Minibinder design against a Kurthia DUF309 domain-containing protein

The target is a DUF309 domain-containing protein from Kurthia.

Target sequence: MHPMNHPAFVQFLTYFNGNQDFFECHEVLEDYWKEIAERERKHPLVGYIQLATGLYHWRRGNSRGAKTLLVRSHALLHAARTTPFAEKIDYDDLLHQIEQTRLAITEGARFETFSIGITDHLLKEMVQNEIEQLPVIDPDYLLNKHCLRDRTEVIEARELALATKQR

Starting binder sequence: GRSPEETLAIARSFPSMEEYAYFLAFEGTYEDYSDFVRLAVSNAELRRELEEGADRGMLQADDLLAAIDLEEEAQRWRAAGLGPPDQ

Predicted structure:
């Protein structure tokens, strides 16, 4: 199976293009990367993961973290131009959009997204069908999706450490 | 931002540096992120722990190491009286 036809990559494109759920983009691709790359930190999938995570950071106001991740994403994806992970999308446009996003962050622009152009007709059709099945999601949920998890233990540990340090 | 001592105490309140790296990537504030990156420039033990996490495949640790390297370079440029290089 072509690696860009793998269900996880189809899901990544669906979330990235369809509803900009960058947290889920990261989740599905990290699972895929762990399945096939066994800790290869320079694997092309890492470049896609960093793109999604970078946009997640930017949406939440962490411009510094976003810029760092987009620089790393661009480097990995540029090196991956000749791999199968570049074959079914408008890869030159993707690289251009990552650079334009990095520049926009540097210039203090408002958060904005782009779509990944899909050039393979079968992949485009699969992604479009999946997008049409996406649930309607509250924009506030997309911004704060991770924060809906119970964070009580994390907050309590942090506060206890601060109190103990001050003793 | 927070003092280095406060920043370290917060980081050490997590069960591991990997869990703190995940917190910084997805749950923490921009202040949490910036304070930690600044602290870690001069903290070899924190860097070593992140390197161990990255070697185990923790992508968030590897990404933080890159941010720390960029902060170190920015600090060198500021100390020389220059602005940081453009990216």
């Amino acid at each position: 199976m072509h690696p860009m036809n793998h269900p996880a990559f189809v899901q990544f494109l669906t979330y990235f293009n369809g509803n900009q759920d960058f947290f889920e983009c990261h989740e599905v691709l990290e699972d895929y990367w762990k399945e096939i790359a066994e800790r290869e930190r320079k694997h092309p999938l890492v470049g896609y993961i960093q793109l999604a995570t970078g946009l997640y950071h930017w949406r939440r106001g962490n411009s510094r973290g976003a810029k760092t991740l987009l620089v790393r994403s661009h480097a990995l994806l540029h090196a991956a131009r000749t791999t199968p992970f570049a074959e079914k999308i408008d890869y030159d446009d993707l690289l251009h959009q990552i650079e334009q996003t990095r520049l926009a962050i540097t210039e203090g622009a408002r958060f904005e997204t782009f779509s990944i152009g899909i050039t393979d007709h079968l992949l485009k059709e699969m992604v479009q069908n999946e997008i049409e099945q996406l649930p309607v999601i509250d924009p506030d949920y997309l911004l704060n999706k991770h924060c809906l998890r119970d964070r009580t233990e994390v907050i309590e540990a942090r506060e206890l450490a601060l109190a103990t340090k001050q003793r | 931002g927070r003092s280095p001592e406060e920043t370290l105490a917060i980081a050490r309140s997590f069960p591991s540096m990997e869990e703190y790296a995940y917190f910084l990537a997805f749950e923490g504030t921009y202040e949490d992120y910036s304070d930690f990156v600044r602290l870690a420039v001069s903290n070899a033990e924190l860097r070593r722990e992140l390197e161990e996490g990255a070697d185990r495949g923790m992508l968030q640790a590897d990404d933080l190491l890159a941010a720390i390297d960029l902060e170190e370079e920015a600090q060198r440029w500021r100390a020389a009286g220059l602005g940081p290089p453009d990216q």

Every structure and binding outcome described here is a computational prediction, and none has been measured.

The first candidate carries Glu27→Ala in the binder's second helix. Against the target, this makes for a better predicted binder. Glu27 rests against the target's His146, whereas Ala27 hydrogen-bonds through its backbone to the target's Arg60, and the binder's Phe26 now leans on His146. The new bond does not use the side chain, so the gain may come from a local settling of the backbone. This candidate becomes the running best.

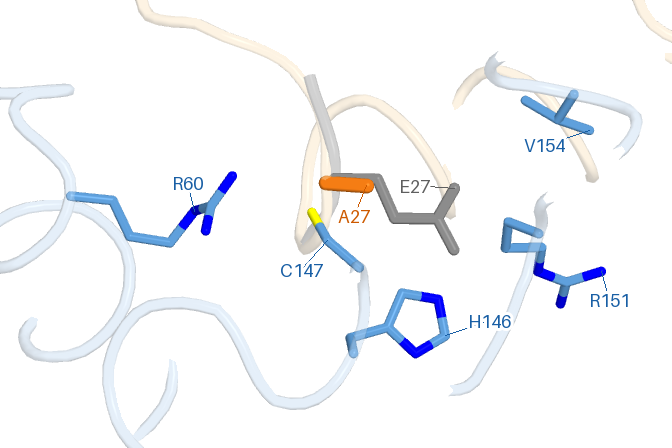
Glu27→Ala near the target's Arg60, His146 and Arg151, with the old side chain in gray, the new one in orange and target residues in blue. Only one of the repeated predictions is pictured each time, with dashes for its possible hydrogen bonds; the text follows the consensus of the predictions, so the two can differ.

If the running best is given Asp62→Leu, in the fifth helix, it will likely bind the target far worse. Asp62 forms salt bridges with the target's Arg41 and Arg72, and with leucine the binder has no reliable placement. An uncharged side chain probably leaves these arginines without the partner they need. Asp62 stays.

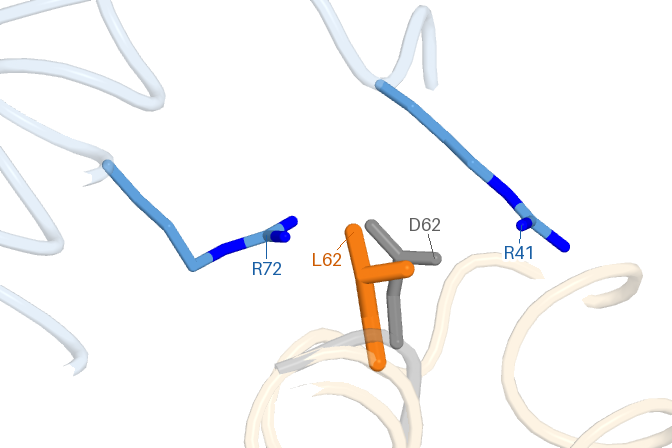
Asp62→Leu with the target's Arg41 and Arg72.

For this binder, combining Tyr22→Lys, Phe23→Asn and Asp55→Ser is predicted to hinder binding severely. In the second helix, Tyr22 lies against the target's His146 and Arg151, and the binder's Phe23 against Val154 and Arg158. Asp55, in the fourth helix, pairs with the target's Arg41. The candidate gives up aromatic surface and a negative charge together, and its position on the target becomes uncertain. No single replacement can be blamed, and none is kept.

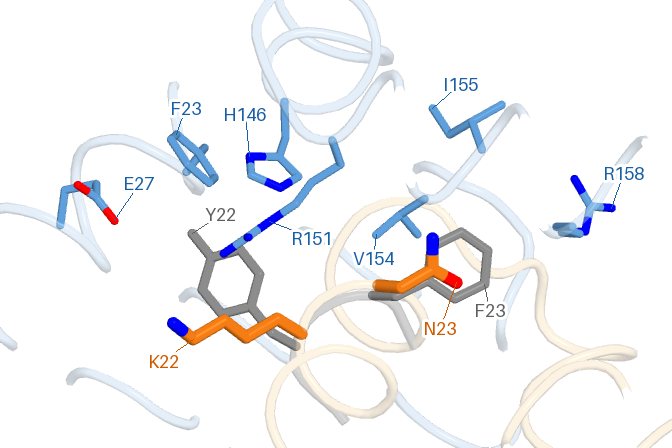
Tyr22→Lys and Phe23→Asn, overlaid on the earlier design's pose, near the target's His146, Arg151, Val154 and Arg158.

Together, Ile10→Ala, Ala54→Leu and Asp63→Leu make for a much worse predicted binder. Ile10, in the first helix, touches the target's Leu162, and the backbone of Ala54 hydrogen-bonds to Arg41. Asp63, in the fifth helix, hydrogen-bonds to the target's Gln50, sits against Leu69 and pairs with Arg72. No dependable complex emerges. Losing the polar contacts of Asp63 is a plausible cause, though it is not tested alone. The running best stands.

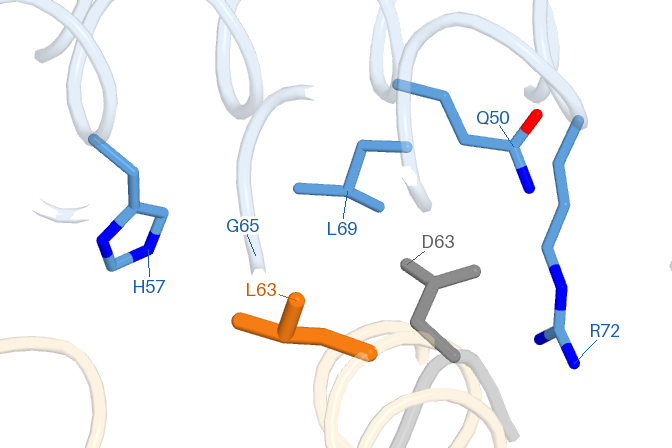
Asp63→Leu with the target's Gln50, Leu69 and Arg72.

If the binder is given Phe26→Tyr, Asp55→Glu and Asp86→Ser, it will likely bind far worse. Phe26 nestles among the target's Phe23, His26, Thr53, Tyr56 and His146, with a backbone hydrogen bond to Tyr56. Tyr26 loses Tyr56 and His146, perhaps because its hydroxyl fits poorly there. Glu55 keeps the charge but only grazes Arg41, and Ser86, in the previously uninvolved tail, brushes the target's Thr106.

The binder also shifts. Its Glu6 and Ile10 leave the target's Lys165 and Leu162, and its Arg2 moves away from the like-charged Arg158. The contribution of each replacement is unresolved, and all are dropped.

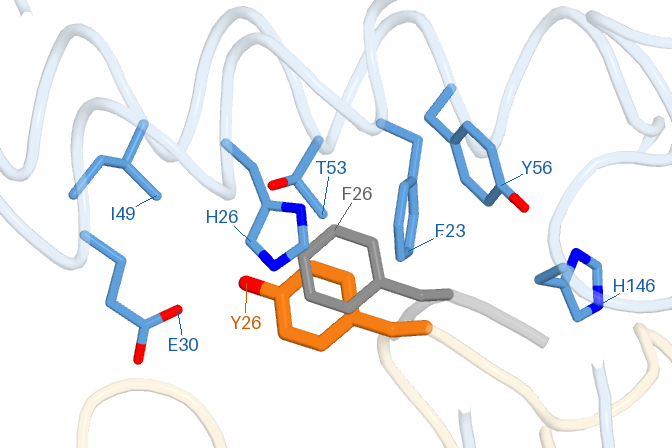
Phe26→Tyr among the target's Phe23, His26, Thr53, Tyr56 and His146.

For this binder, Asn43→His is predicted to be about binding-neutral. Neither side chain at this loop position makes lasting contact with the target. The binder's Arg2, Glu6 and Ile10 again part from the target, this time at no evident cost, which suggests that this end of the binder contributes little. The running best keeps Asn43.

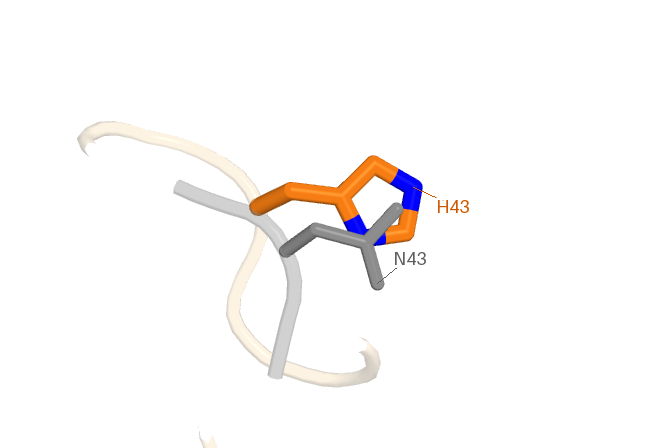
Asn43→His, with no target residue near enough to be drawn.

Against the target, Gln60→Arg makes for a far weaker binder in the prediction. Gln60, in the fifth helix, hydrogen-bonds to the target's His26, and with arginine the docking is unresolved. A longer, positively charged side chain may not fit where the neutral amide does. The replacement is discarded.

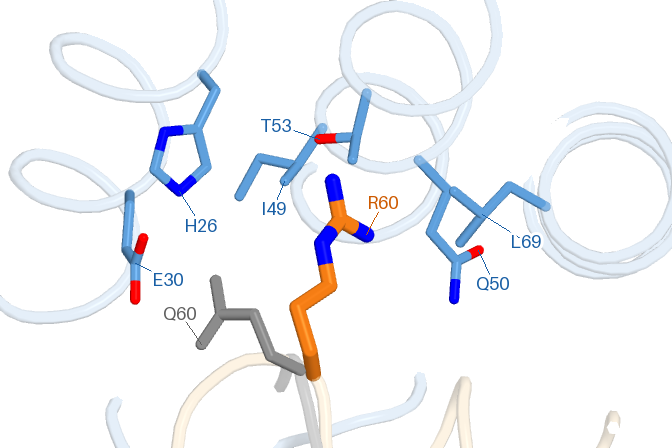
Gln60→Arg, overlaid on the earlier design's pose, near the target's His26, Glu30, Gln50 and Thr53.

If the binder is given Tyr33→Val, it will likely bind much worse. Tyr33 extends from the third helix across the target's His57, Asn62, Arg64 and Gly65. Short, branched valine probably cannot cover this surface, and the candidate finds no convincing position. Tyr33 is retained.

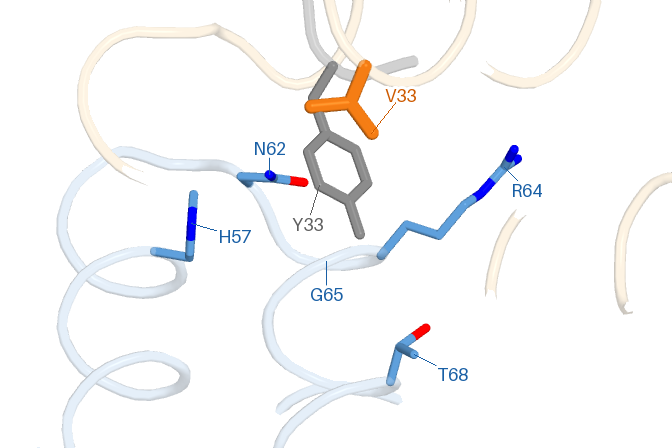
Tyr33→Val with the target's His57, Asn62, Arg64 and Gly65.

For this binder, Ala25→Lys is expected to hinder binding greatly. Ala25, in the second helix, comes close enough for its backbone to hydrogen-bond to the target's His57. With lysine, the complex cannot be modelled with confidence. Lysine has the same backbone groups, so the likelier difficulty is room for its side chain. Ala25 stays.

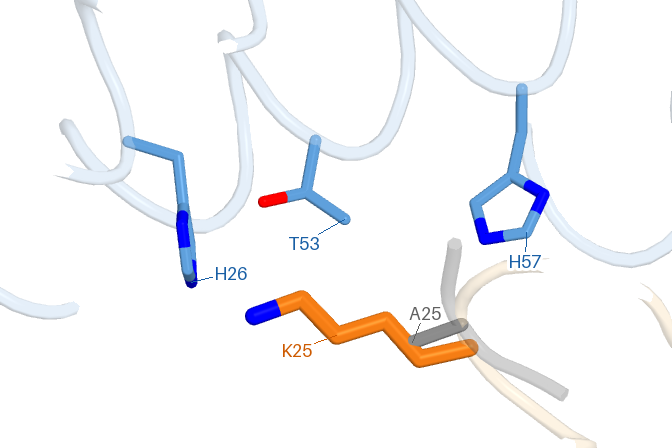
Ala25→Lys with the target's His26, Thr53 and His57.

The combination of Tyr22→Lys, Ala25→Leu and Glu71→Arg makes for a far worse predicted binder. It removes the ring that lies against the target's His146 and Arg151 and again enlarges position 25. It also reverses the charge of Glu71, a fifth-helix residue salt-bridged to the target's Arg64. Lost packing, crowding or repulsion could each explain why no clear binding mode remains. The running best is unchanged.

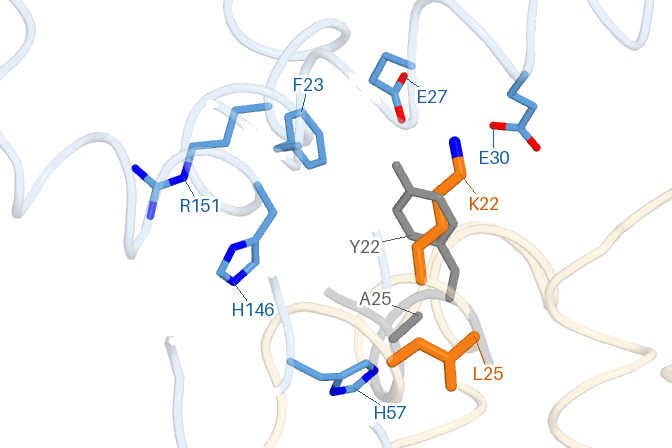
Tyr22→Lys and Ala25→Leu near the target's Phe23, His57, His146 and Arg151.

If the binder is given Phe26→Ser, Ser34→Gln and Asp62→Gln, it will likely bind far worse. Serine cannot fill the space that Phe26 occupies, the third-helix serine that hydrogen-bonds to the target's Arg64 is lengthened, and Gln62 has no charge to offer Arg41 and Arg72. The binder's placement becomes unreliable. This agrees with the earlier results at positions 26 and 62 without isolating either, and nothing is carried forward.

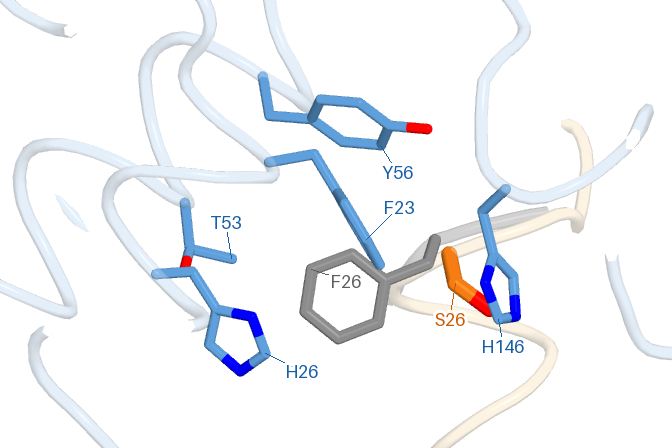
Phe26→Ser, overlaid on the earlier design's pose, among the target's Phe23, His26, Thr53, Tyr56 and His146.

For this binder, the set Glu5→Asp, Phe23→Tyr and Ala54→Tyr is predicted to hinder binding sharply. Glu5, in the first helix, only skims the target's Lys165. The binder's Phe23 lies on Val154 and Arg158, and Ala54 holds its backbone against Arg41. The candidate yields no trustworthy complex. A bulky ring at position 54 might crowd that close approach, as leucine might have earlier, but neither is tested alone. The set is dropped.

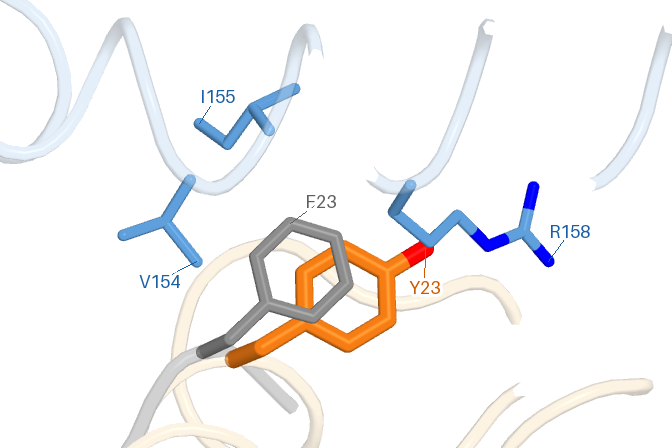
Phe23→Tyr with the target's Val154, Ile155 and Arg158.

Against the target, Asp62→Trp makes for a much poorer predicted binder. The salt bridges to the target's Arg41 and Arg72 are no longer possible, and no well-defined complex forms. Although tryptophan can stack against arginine, it fares badly here, as do the leucine and glutamine candidates. The missing negative charge is the simplest shared explanation, and Asp62 remains.

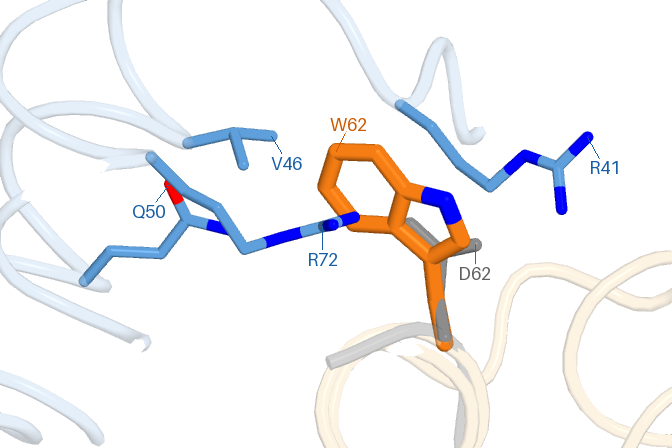
Asp62→Trp with the target's Arg41, Val46, Gln50 and Arg72.

If the binder is given Tyr30→Gly, it will likely bind the target far better. Tyr30, in the third helix, rests on the target's Asn62 and Arg64, while Gly30 only brushes Asn62. The binder's Gly28, in the preceding loop, gains a backbone hydrogen bond to the target's Arg60. Meanwhile, Ala25 loses its bond to His57, and Phe26 comes off His146.

These contacts alone do not account for so large a gain. Removing the ring, or making the backbone more flexible, may let the loop settle against Arg60. This candidate, with Ala27 and Gly30, becomes the running best.

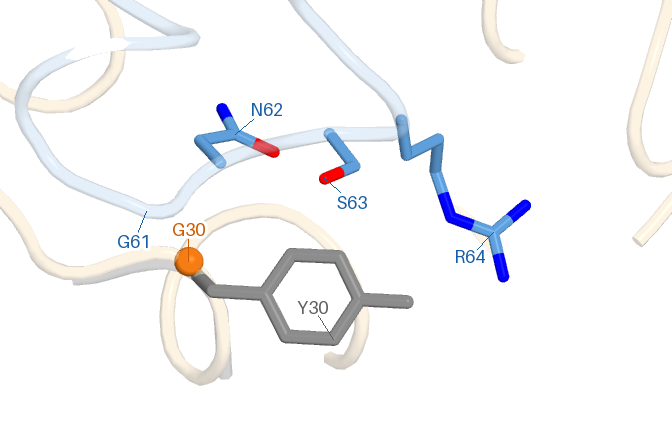
Tyr30→Gly beside the target's Gly61, Asn62, Ser63 and Arg64.

For this binder, Ala27→Glu, which restores the starting residue, is predicted to be roughly binding-neutral. Glu27 keeps the backbone bond to the target's Arg60. It adds packing and a backbone bond with His146 and salt bridges with Arg149 and Arg151, and Phe26 returns to His146. The extra contacts bring no clear benefit, possibly because pairing charges costs them their contact with water. With Gly30 present, either residue appears acceptable, and the running best keeps Ala27.

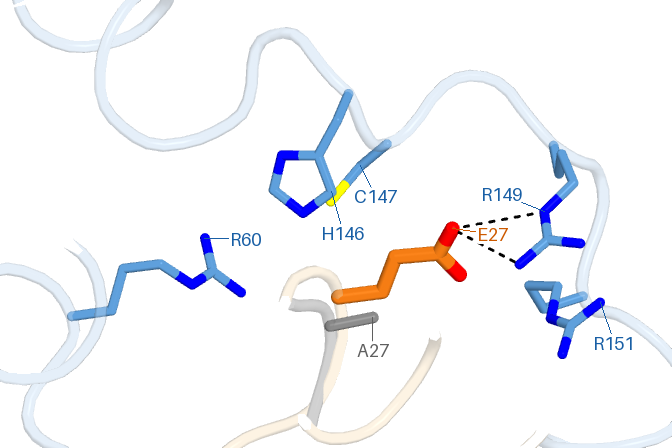
Ala27→Glu with the target's Arg60, His146, Arg149 and Arg151.

Together, Tyr22→Trp, Ala27→Glu and Asp32→Glu make for a better predicted binder. Tyr22 lies against the target's His146, whereas Trp22 lies against the target's Phe23. Glu27 keeps only the backbone bond to Arg60. In the third helix, Asp32 pairs with the target's Arg158, but Glu32 has no persistent partner, and the binder's Ser34 now also presses against Arg64.

Since Ala27→Glu alone is about neutral, the new aromatic contact is a plausible source of the gain, though Trp22 and Glu32 are not tested separately. All three replacements are carried forward.

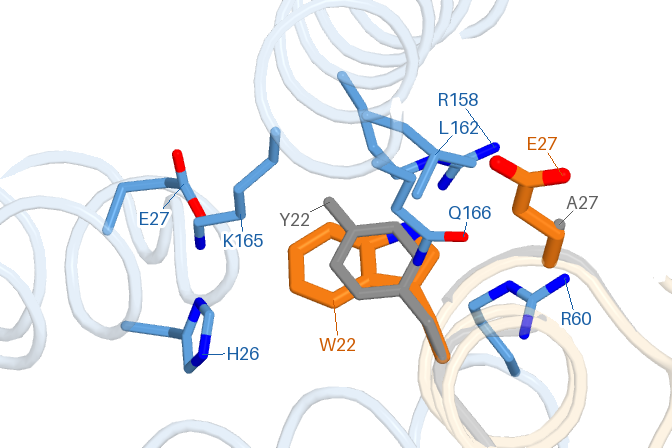
Ala27→Glu and Tyr22→Trp, with the old binder overlaid on the new pose, near the target's His26, Glu27, Arg60 and Arg158.

This last candidate is the best overall, with a confidently modelled interface and far better predicted binding than the starting design. It differs from the start by Tyr22→Trp, Tyr30→Gly and Asp32→Glu, as position 27 has returned to glutamate.

Final binder sequence: GRSPEETLAIARSFPSMEEYAWFLAFEGTGEEYSDFVRLAVSNAELRRELEEGADRGMLQADDLLAAIDLEEEAQRWRAAGLGPPDQ

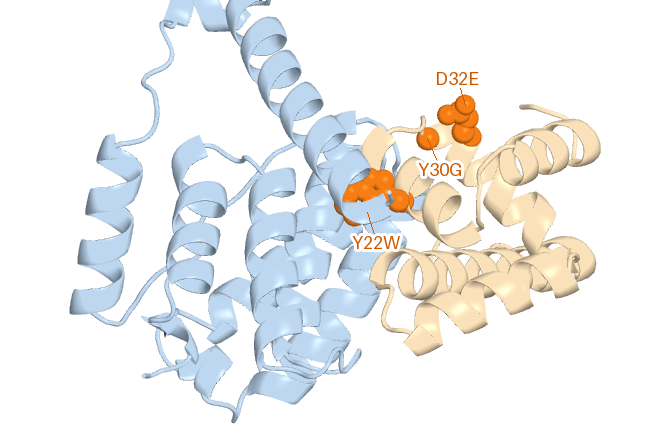
The whole final complex, with the target in pale blue, the binder in pale orange and the side chains that differ from the start as orange spheres.

On this target, the predictions favor aromatic side chains at particular binder positions. Phe26 sits among the target's Phe23, His26, Thr53 and Tyr56, Tyr33 covers His57, Asn62, Arg64 and Gly65, and Trp22 meets the target's Phe23. The binder's Leu59, which is never varied, adds hydrophobic contact with Trp33, Val46 and Ile49.

They also favor acidic residues facing the target's arginines: Asp55 at Arg41, Asp62 at Arg41 and Arg72, Asp63 at Arg72, and Glu71 at Arg64. The evidence is strongest for Asp62, as the others change only in combinations. Neutral Gln60 suits the target's His26. Glycine is favored at binder position 30, where it accompanies backbone bonds from positions 27 and 28 to the target's Arg60, and alanine is favored at position 25 and, less certainly, 54.

The predictions argue against removing the charge at position 62, shrinking Tyr33, or placing a long, positive side chain at 25 or 60. They give little reason to pursue contacts from the binder's first helix or extra salt bridges from position 27.